# A helical minibinder against a Propionibacteriales glyoxalase

The starting design was a 72-residue, three-helix binder lying across strands and loops of a glyoxalase from Propionibacteriales. All structures were modeled, and every effect on binding is a prediction rather than a measurement.

Target sequence: MNQVVHFEIVGADAARLQAYYAELFGWTYAVGDAVSPEVAAPGTYGFVQAGLNGGVAGGDSARTVIYVGVDDVGLALGHAERLGGKRVFGPLGTPGQLVIGQFTDPAGNLIGVAGSK

Starting binder: NEANREMMIRYLENPELAEGPWGLWRMRQIYKSFAKEVKESGDDSPEVKALMKEMEKLQKKAQKIVDEENAQ

Modelled complex:
Amino acid sequence: MNQVVHFEIVGADAARLQAYYAELFGWTYAVGDAVSPEVAAPGTYGFVQAGLNGGVAGGDSARTVIYVGVDDVGLALGHAERLGGKRVFGPLGTPGQLVIGQFTDPAGNLIGVAGSK
Amino acid sequence: NEANREMMIRYLENPELAEGPWGLWRMRQIYKSFAKEVKESGDDSPEVKALMKEMEKLQKKAQKIVDEENAQ
């Protein structure tokens, strides 16, 4: 059974969004890099440990994403498409380290997948 | 920064948090952020050096597990 391994909250102004959840929920961040500059500018990804570990980052559109762990991201994205989903992006990242992708399910929910390949 | 230090200590106390590629990626980013702060502040204390060394050991162990899982 594949498990949820990461959550991600994205808004236009990463620092402002991070401050919002720091005030609301007492979240604290270690700021570093996303898996790729295409996901977030270097040094702007705020990592948080909030029961489930995740990130609060900057991006062009507001969204919340869960990431499910898979053995192979490209194969998982292909399977999601065959089941009636739509690929948004990926595989993206470095095999042997972290590879991610995103798709929409048939209802239009944005879902992430993550693996080492 | 106190958040970076606390997060690193949590990994040392709960090494399972580093499992899988997301866990390993997060731990490495937290370490890099802390190391940058140490370099910028010039903090040379034995406590900081020891913490960084233990985090480096954990990163190596966690990467080995990810590599073994990839090979299966």

Helix 2 supplied most of the interface, with Trp22 against target Val5, His6 and Tyr67, and Trp25, Arg26 and Gln29 around target Phe47. Helix 1 reached target Ala30 and Gln49, and helix 3 reached target Gly96 and Ser116.

Each design was made from, and compared with, the best so far, called the baseline. Replaced residues always belong to the binder, and their contact partners to the target.

## Design 1

Met7Gln, Pro21Leu, Arg26Lys and Ile30Asn replaced residues touching Tyr29, Leu98, His6 and Ala30, respectively. Taken together, they were predicted to disfavor binding strongly. The binder could not be placed reliably, leaving the cause unresolved.

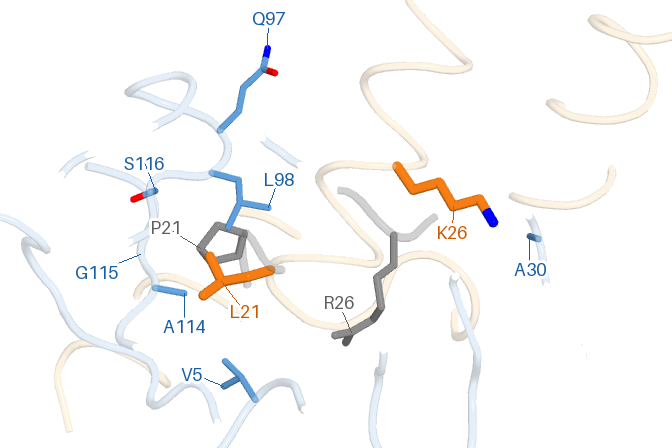
Pro21Leu and Arg26Lys near target Val5 and Leu98, with old side chains gray, new ones orange and target residues blue. Only one of the repeated predictions is pictured each time, with dashes for its possible hydrogen bonds; the text goes by what most predictions agree on, which may be fewer bonds.

## Design 2

Tyr11Phe and Leu17Lys altered residues grazing Asn53, while Trp25His replaced a ring lying against Ala34, Val35, Phe47 and Leu98. Carrying these, the binder formed a weaker predicted interaction. His25 retained only Leu98, suggesting that it was too small for this nonpolar patch.

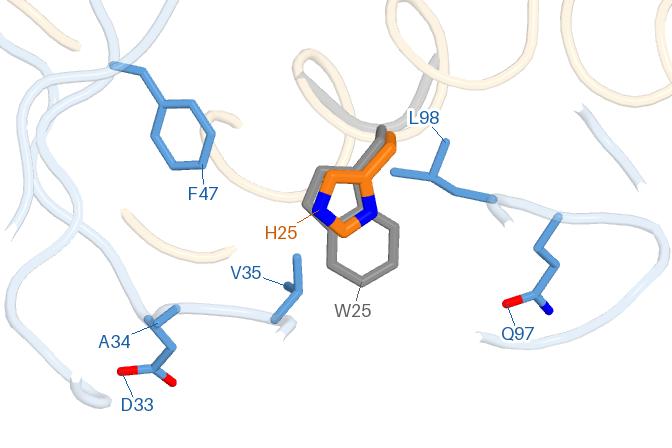
Trp25His beside target Val35, Phe47 and Leu98.

## Design 3

Leu17Lys returned with Trp22Met, in the site lined by Val5, Tyr67 and Ile100, and Val66Leu, on the fringe near Gly96. Put simply, the modeled binder stuck more tightly, and it became the baseline. Lys17 hydrogen-bonded to the Gly51 backbone, and flexible Met22 kept all the tryptophan's partners except Ile100. No single replacement could be credited.

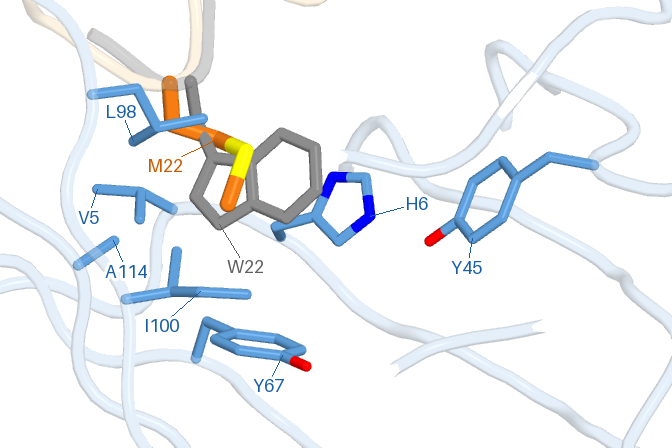
Trp22Met among target Val5, His6, Tyr67 and Ile100.

## Design 4

Asn4Ile and Arg10Gln changed the neighbors of Ala30 and Gln49, while Trp25Val and Gln29Tyr changed those of Phe47. The binding prediction was a large loss. Tyr29 bonded to the Val31 and Gly32 backbone, but Val25 reached only Leu98, again suggesting a need for bulk.

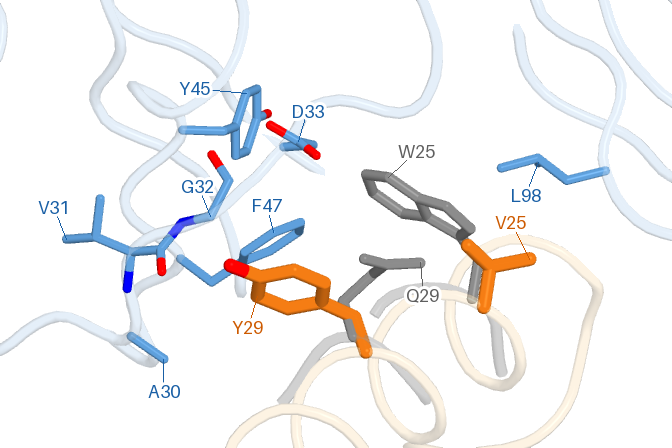
Trp25Val and Gln29Tyr near target Gly32, Phe47 and Leu98.

## Design 5

Arg26Leu replaced a hydrogen-bond partner of Val5 and His6, alongside Gln29Asn at Phe47 and Leu66Phe near Gly96. Computed affinity turned out much lower. Phe66 made closer contact, but Leu26 lost those bonds and Asn29 disengaged, so the cost may have been shared.

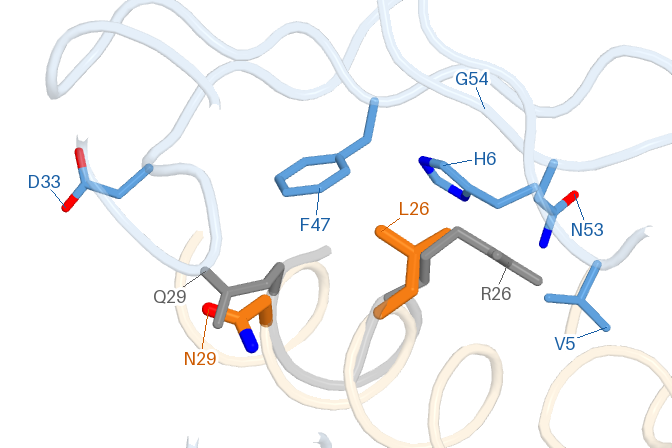
Arg26Leu and Gln29Asn near target His6 and Phe47.

## Design 6

Ser33Ile removed a hydroxyl from a residue bonded to the Val31 backbone. It left the predicted hold tighter and was carried forward. Ile33 nestled against Ala30, Val31, Gly32 and Phe47, where burying nonpolar surface probably outweighed the lost bond.

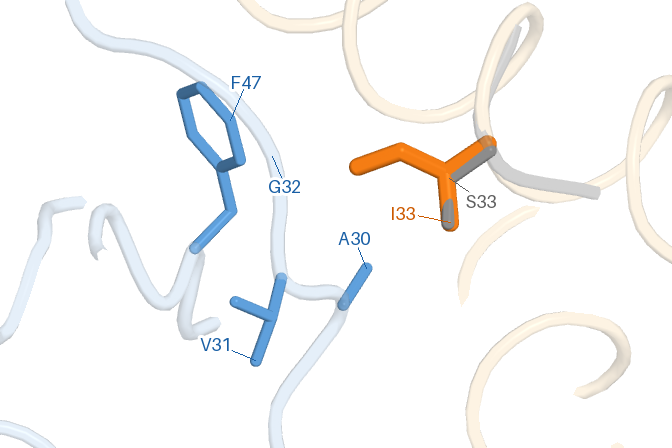
Ser33Ile beside target Ala30, Val31, Gly32 and Phe47.

## Design 7

Ala3Met at Thr28 accompanied Gln29His and Ile30Leu at Phe47, and Asn70Asp at Gly96 and Ser116. As a group, they appeared to disfavor binding in the model. His29 gained a backbone bond to Asp33, while Asp70 lost the one to Gly96, plausibly because a carboxylate cannot donate hydrogen bonds.

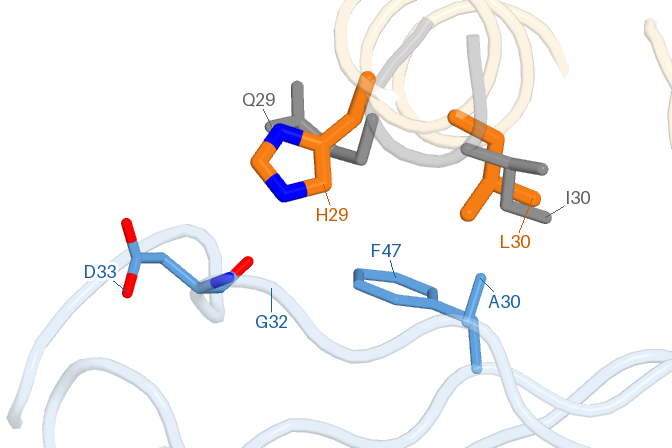
Gln29His and Ile30Leu near target Asp33 and Phe47.

## Design 8

Arg26Val and Ile33Asn replaced residues flanking Phe47, and Gln63His one that brushed Gln97. With these, the predicted interaction was far weaker than the baseline's. Val26 touched only Phe47, and Asn33 traded its packing for a Val31 backbone bond, probably undoing the isoleucine's benefit.

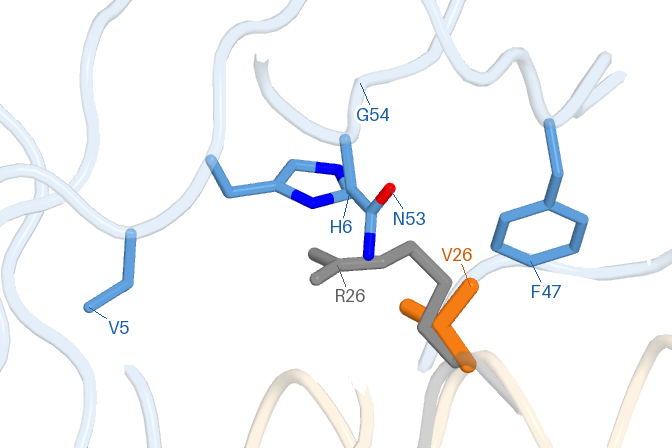
Arg26Val near target His6, Phe47 and Asn53.

## Design 9

Arg10Tyr and Lys17Asn replaced the hydrogen-bond partners of Gln49 and Gly51, while Ile33Leu reshaped a Phe47 contact. The binder was predicted to stick less tightly. Tyr10 bonded to Asn53 instead, Asn17 lost steady contact and Leu33 missed Phe47; any of these could have contributed.

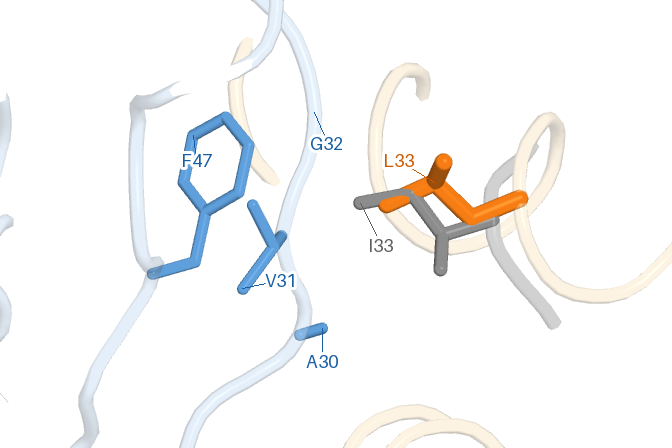
Ile33Leu beside target Val31 and Phe47.

## Design 10

Arg10Ser and Tyr11Met near Gln49 came with Pro21Leu against Leu98, Gly115 and Ser116, and Arg28Tyr near Gln97. The computed verdict was a large loss. No dependable arrangement emerged, as in Design 1, which shared Pro21Leu. Compact proline may fit better, although that replacement was never isolated.

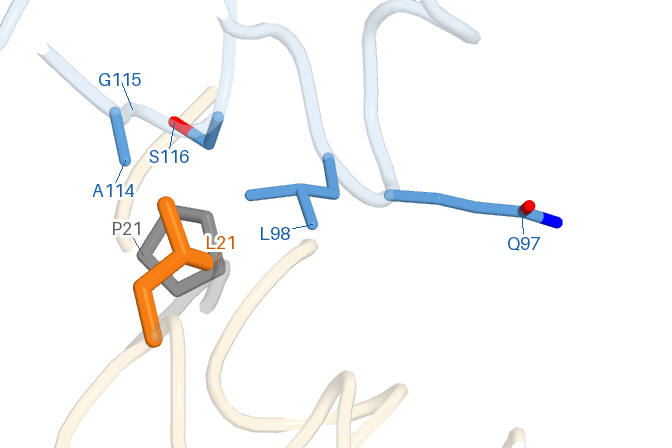
Pro21Leu near target Leu98, Gly115 and Ser116.

## Design 11

Arg10Met alone replaced a side chain that both lay against Gln49 and hydrogen-bonded to it. Predicted affinity came out lower. Methionine preserved the packing but not the bond, suggesting that arginine's polar tip mattered.

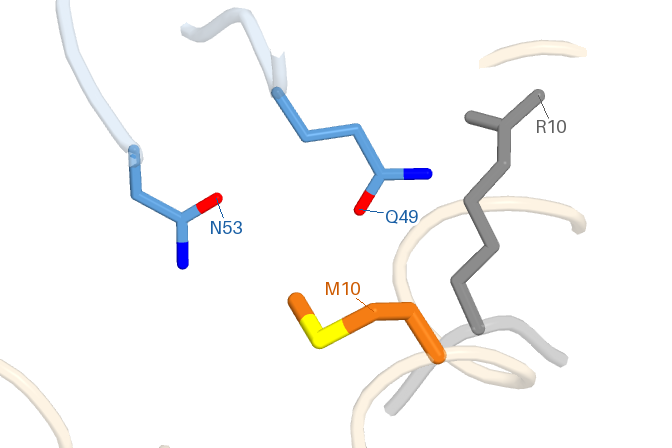
Arg10Met beside target Gln49 and Asn53.

## Design 12

Arg26Lys alone kept the charge of the residue bonded to His6 and the Val5 backbone. It left the modeled hold much looser. Lys26 bonded instead to the backbones of Val48 and Gly54, and binder Met22 lost Val5 and Ala114. Positive charge was apparently not sufficient.

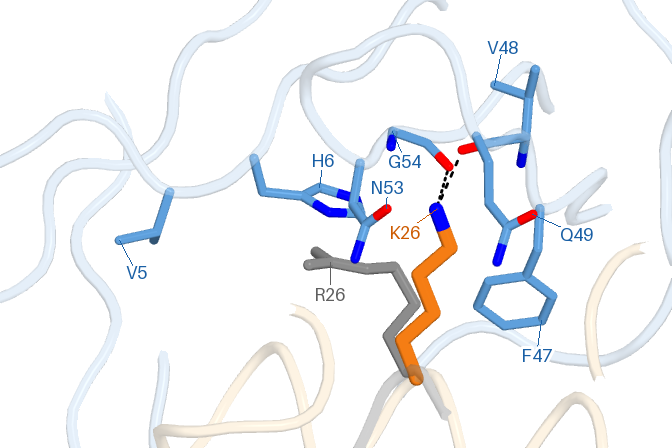
Arg26Lys among target Val5, His6, Val48 and Gly54.

## Design 13

Arg5Leu, outside the interface, joined Arg10Lys at Gln49, Met22Val in the Tyr67 site and Ile33Ser at Phe47. Together they were predicted to disfavor binding heavily. Lys10 only grazed Gln49, Val22 kept just Val5 and His6, and Ser33 reverted to its backbone bond. Shorter side chains probably left too much surface uncovered.

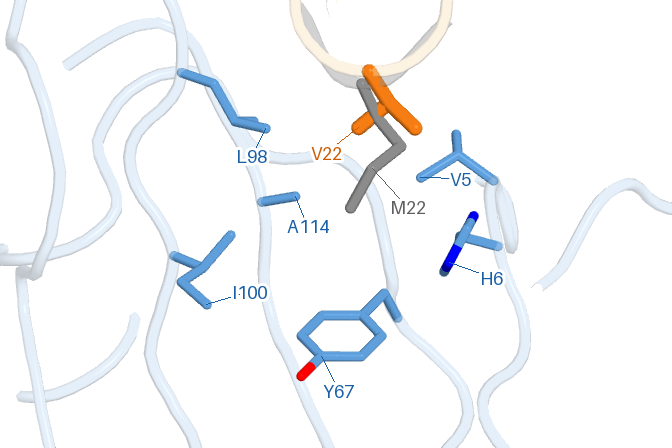
Met22Val near target Val5, His6 and Tyr67.

## Design 14

Lys17Met and Arg26Phe replaced the partners of Gly51 and His6, with Leu66Tyr near Gln97. Carrying them, the binder formed a far weaker computed interaction. Phe26 packed broadly and Tyr66 bonded to the Gly96 and Gln97 backbone, but binder positions 17, 26 and 70 lost hydrogen bonds. The contacts did not single out a cause.

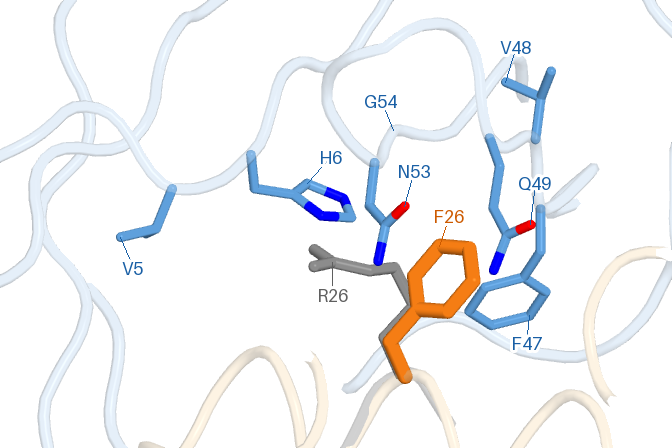
Arg26Phe among target His6, Phe47 and Gln49.

## Design 15

Met7Glu put a charge where methionine had rested on Tyr29, Ala30 and Gln49. In short, the binder was expected to stick much less tightly. Glu7 bonded to the Gln49 backbone but left Tyr29 and Ala30, and partly burying a carboxylate was probably costly.

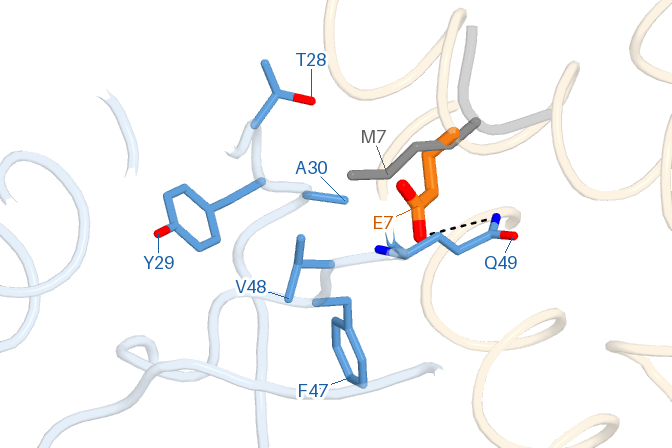
Met7Glu beside target Tyr29, Ala30 and Gln49.

## Design 16

Met22Leu and Arg26Tyr changed residues touching Val5 and His6, while Arg28Lys changed one skimming Gln97. The prediction was a loss. Tyr26 bonded to the backbones of Val48 and Gly54, but Leu22 missed Val5 and Tyr67, perhaps because branching limited its reach.

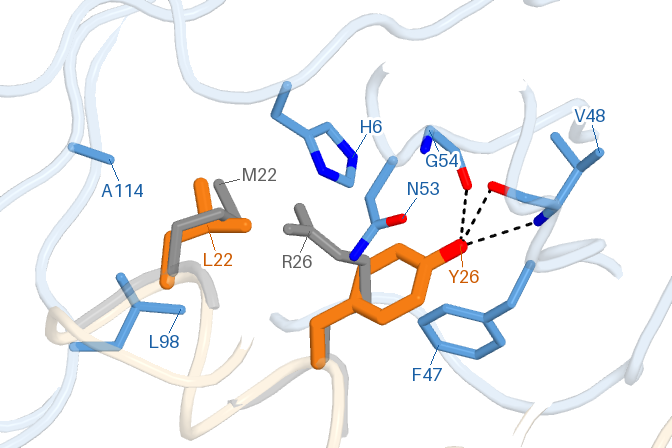
Arg26Tyr and Met22Leu near target His6, Phe47 and Leu98.

## Design 17

Ala3Pro at Thr28 and Arg26Phe at Val5 and His6 came with Arg5Met and Gln59Ile, both outside the interface. Predicted affinity turned out higher, and all four entered the baseline. Phe26 spread across His6, Phe47, Val48, Gln49, Asn53 and Gly54, and binder Tyr11 bonded to Asn53. Since Design 14 also carried Arg26Phe, the accompanying replacements evidently mattered.

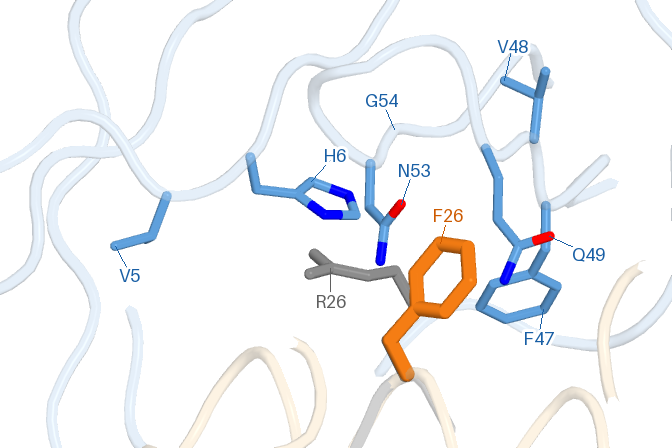
Arg26Phe among target His6, Phe47, Asn53 and Gly54.

## Design 18

Phe26Glu exchanged that broadly packed ring for an acid. It left the predicted hold about as it was, and the baseline stood. Glu26 touched only Phe47 and Asn53, and binder Tyr11 lost its bond, so the contacts did not explain this tolerance.

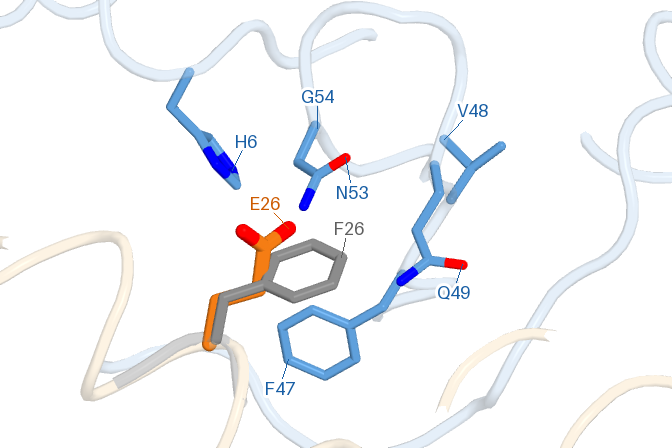
Phe26Glu near target Phe47 and Asn53.

## What the target wants from a binder

Design 17 was the best overall, with far better predicted binding than the start and a confidently modeled interface. It carried Ala3Pro, Arg5Met, Leu17Lys, Trp22Met, Arg26Phe, Ser33Ile, Gln59Ile and Val66Leu.

Final binder: NEPNMEMMIRYLENPEKAEGPMGLWFMRQIYKIFAKEVKESGDDSPEVKALMKEMEKLIKKAQKILDEENAQ

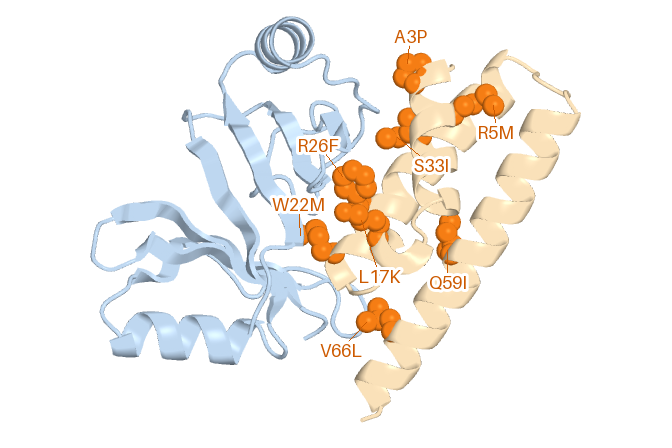
The final complex, with the target pale blue, the binder pale orange and side chains differing from the start as orange spheres.

The predictions favored a largely nonpolar face on helix 2: compact Pro21 and flexible Met22 by target Leu98, with bulky Trp25 and branched Ile30 and Ile33 around target Phe47. Nearby, they favored nonpolar Met7 and hydrogen-bonding Arg10 at target Gln49, with Lys17 and Asn70 donating bonds to target loops. Single replacements supported the choices at binder positions 7, 10 and 33; the rest were inferred from combinations.

Binder position 26 followed no simple rule: lysine was predicted to be much worse than arginine, yet phenylalanine and glutamate were comparable in the final background. Elsewhere, the predictions argued against an acid at position 7 and, more tentatively, against leucine at 21, valine or leucine at 22, and smaller residues at 25. They also disfavored giving up arginine at 10 or placing a small polar residue at 33.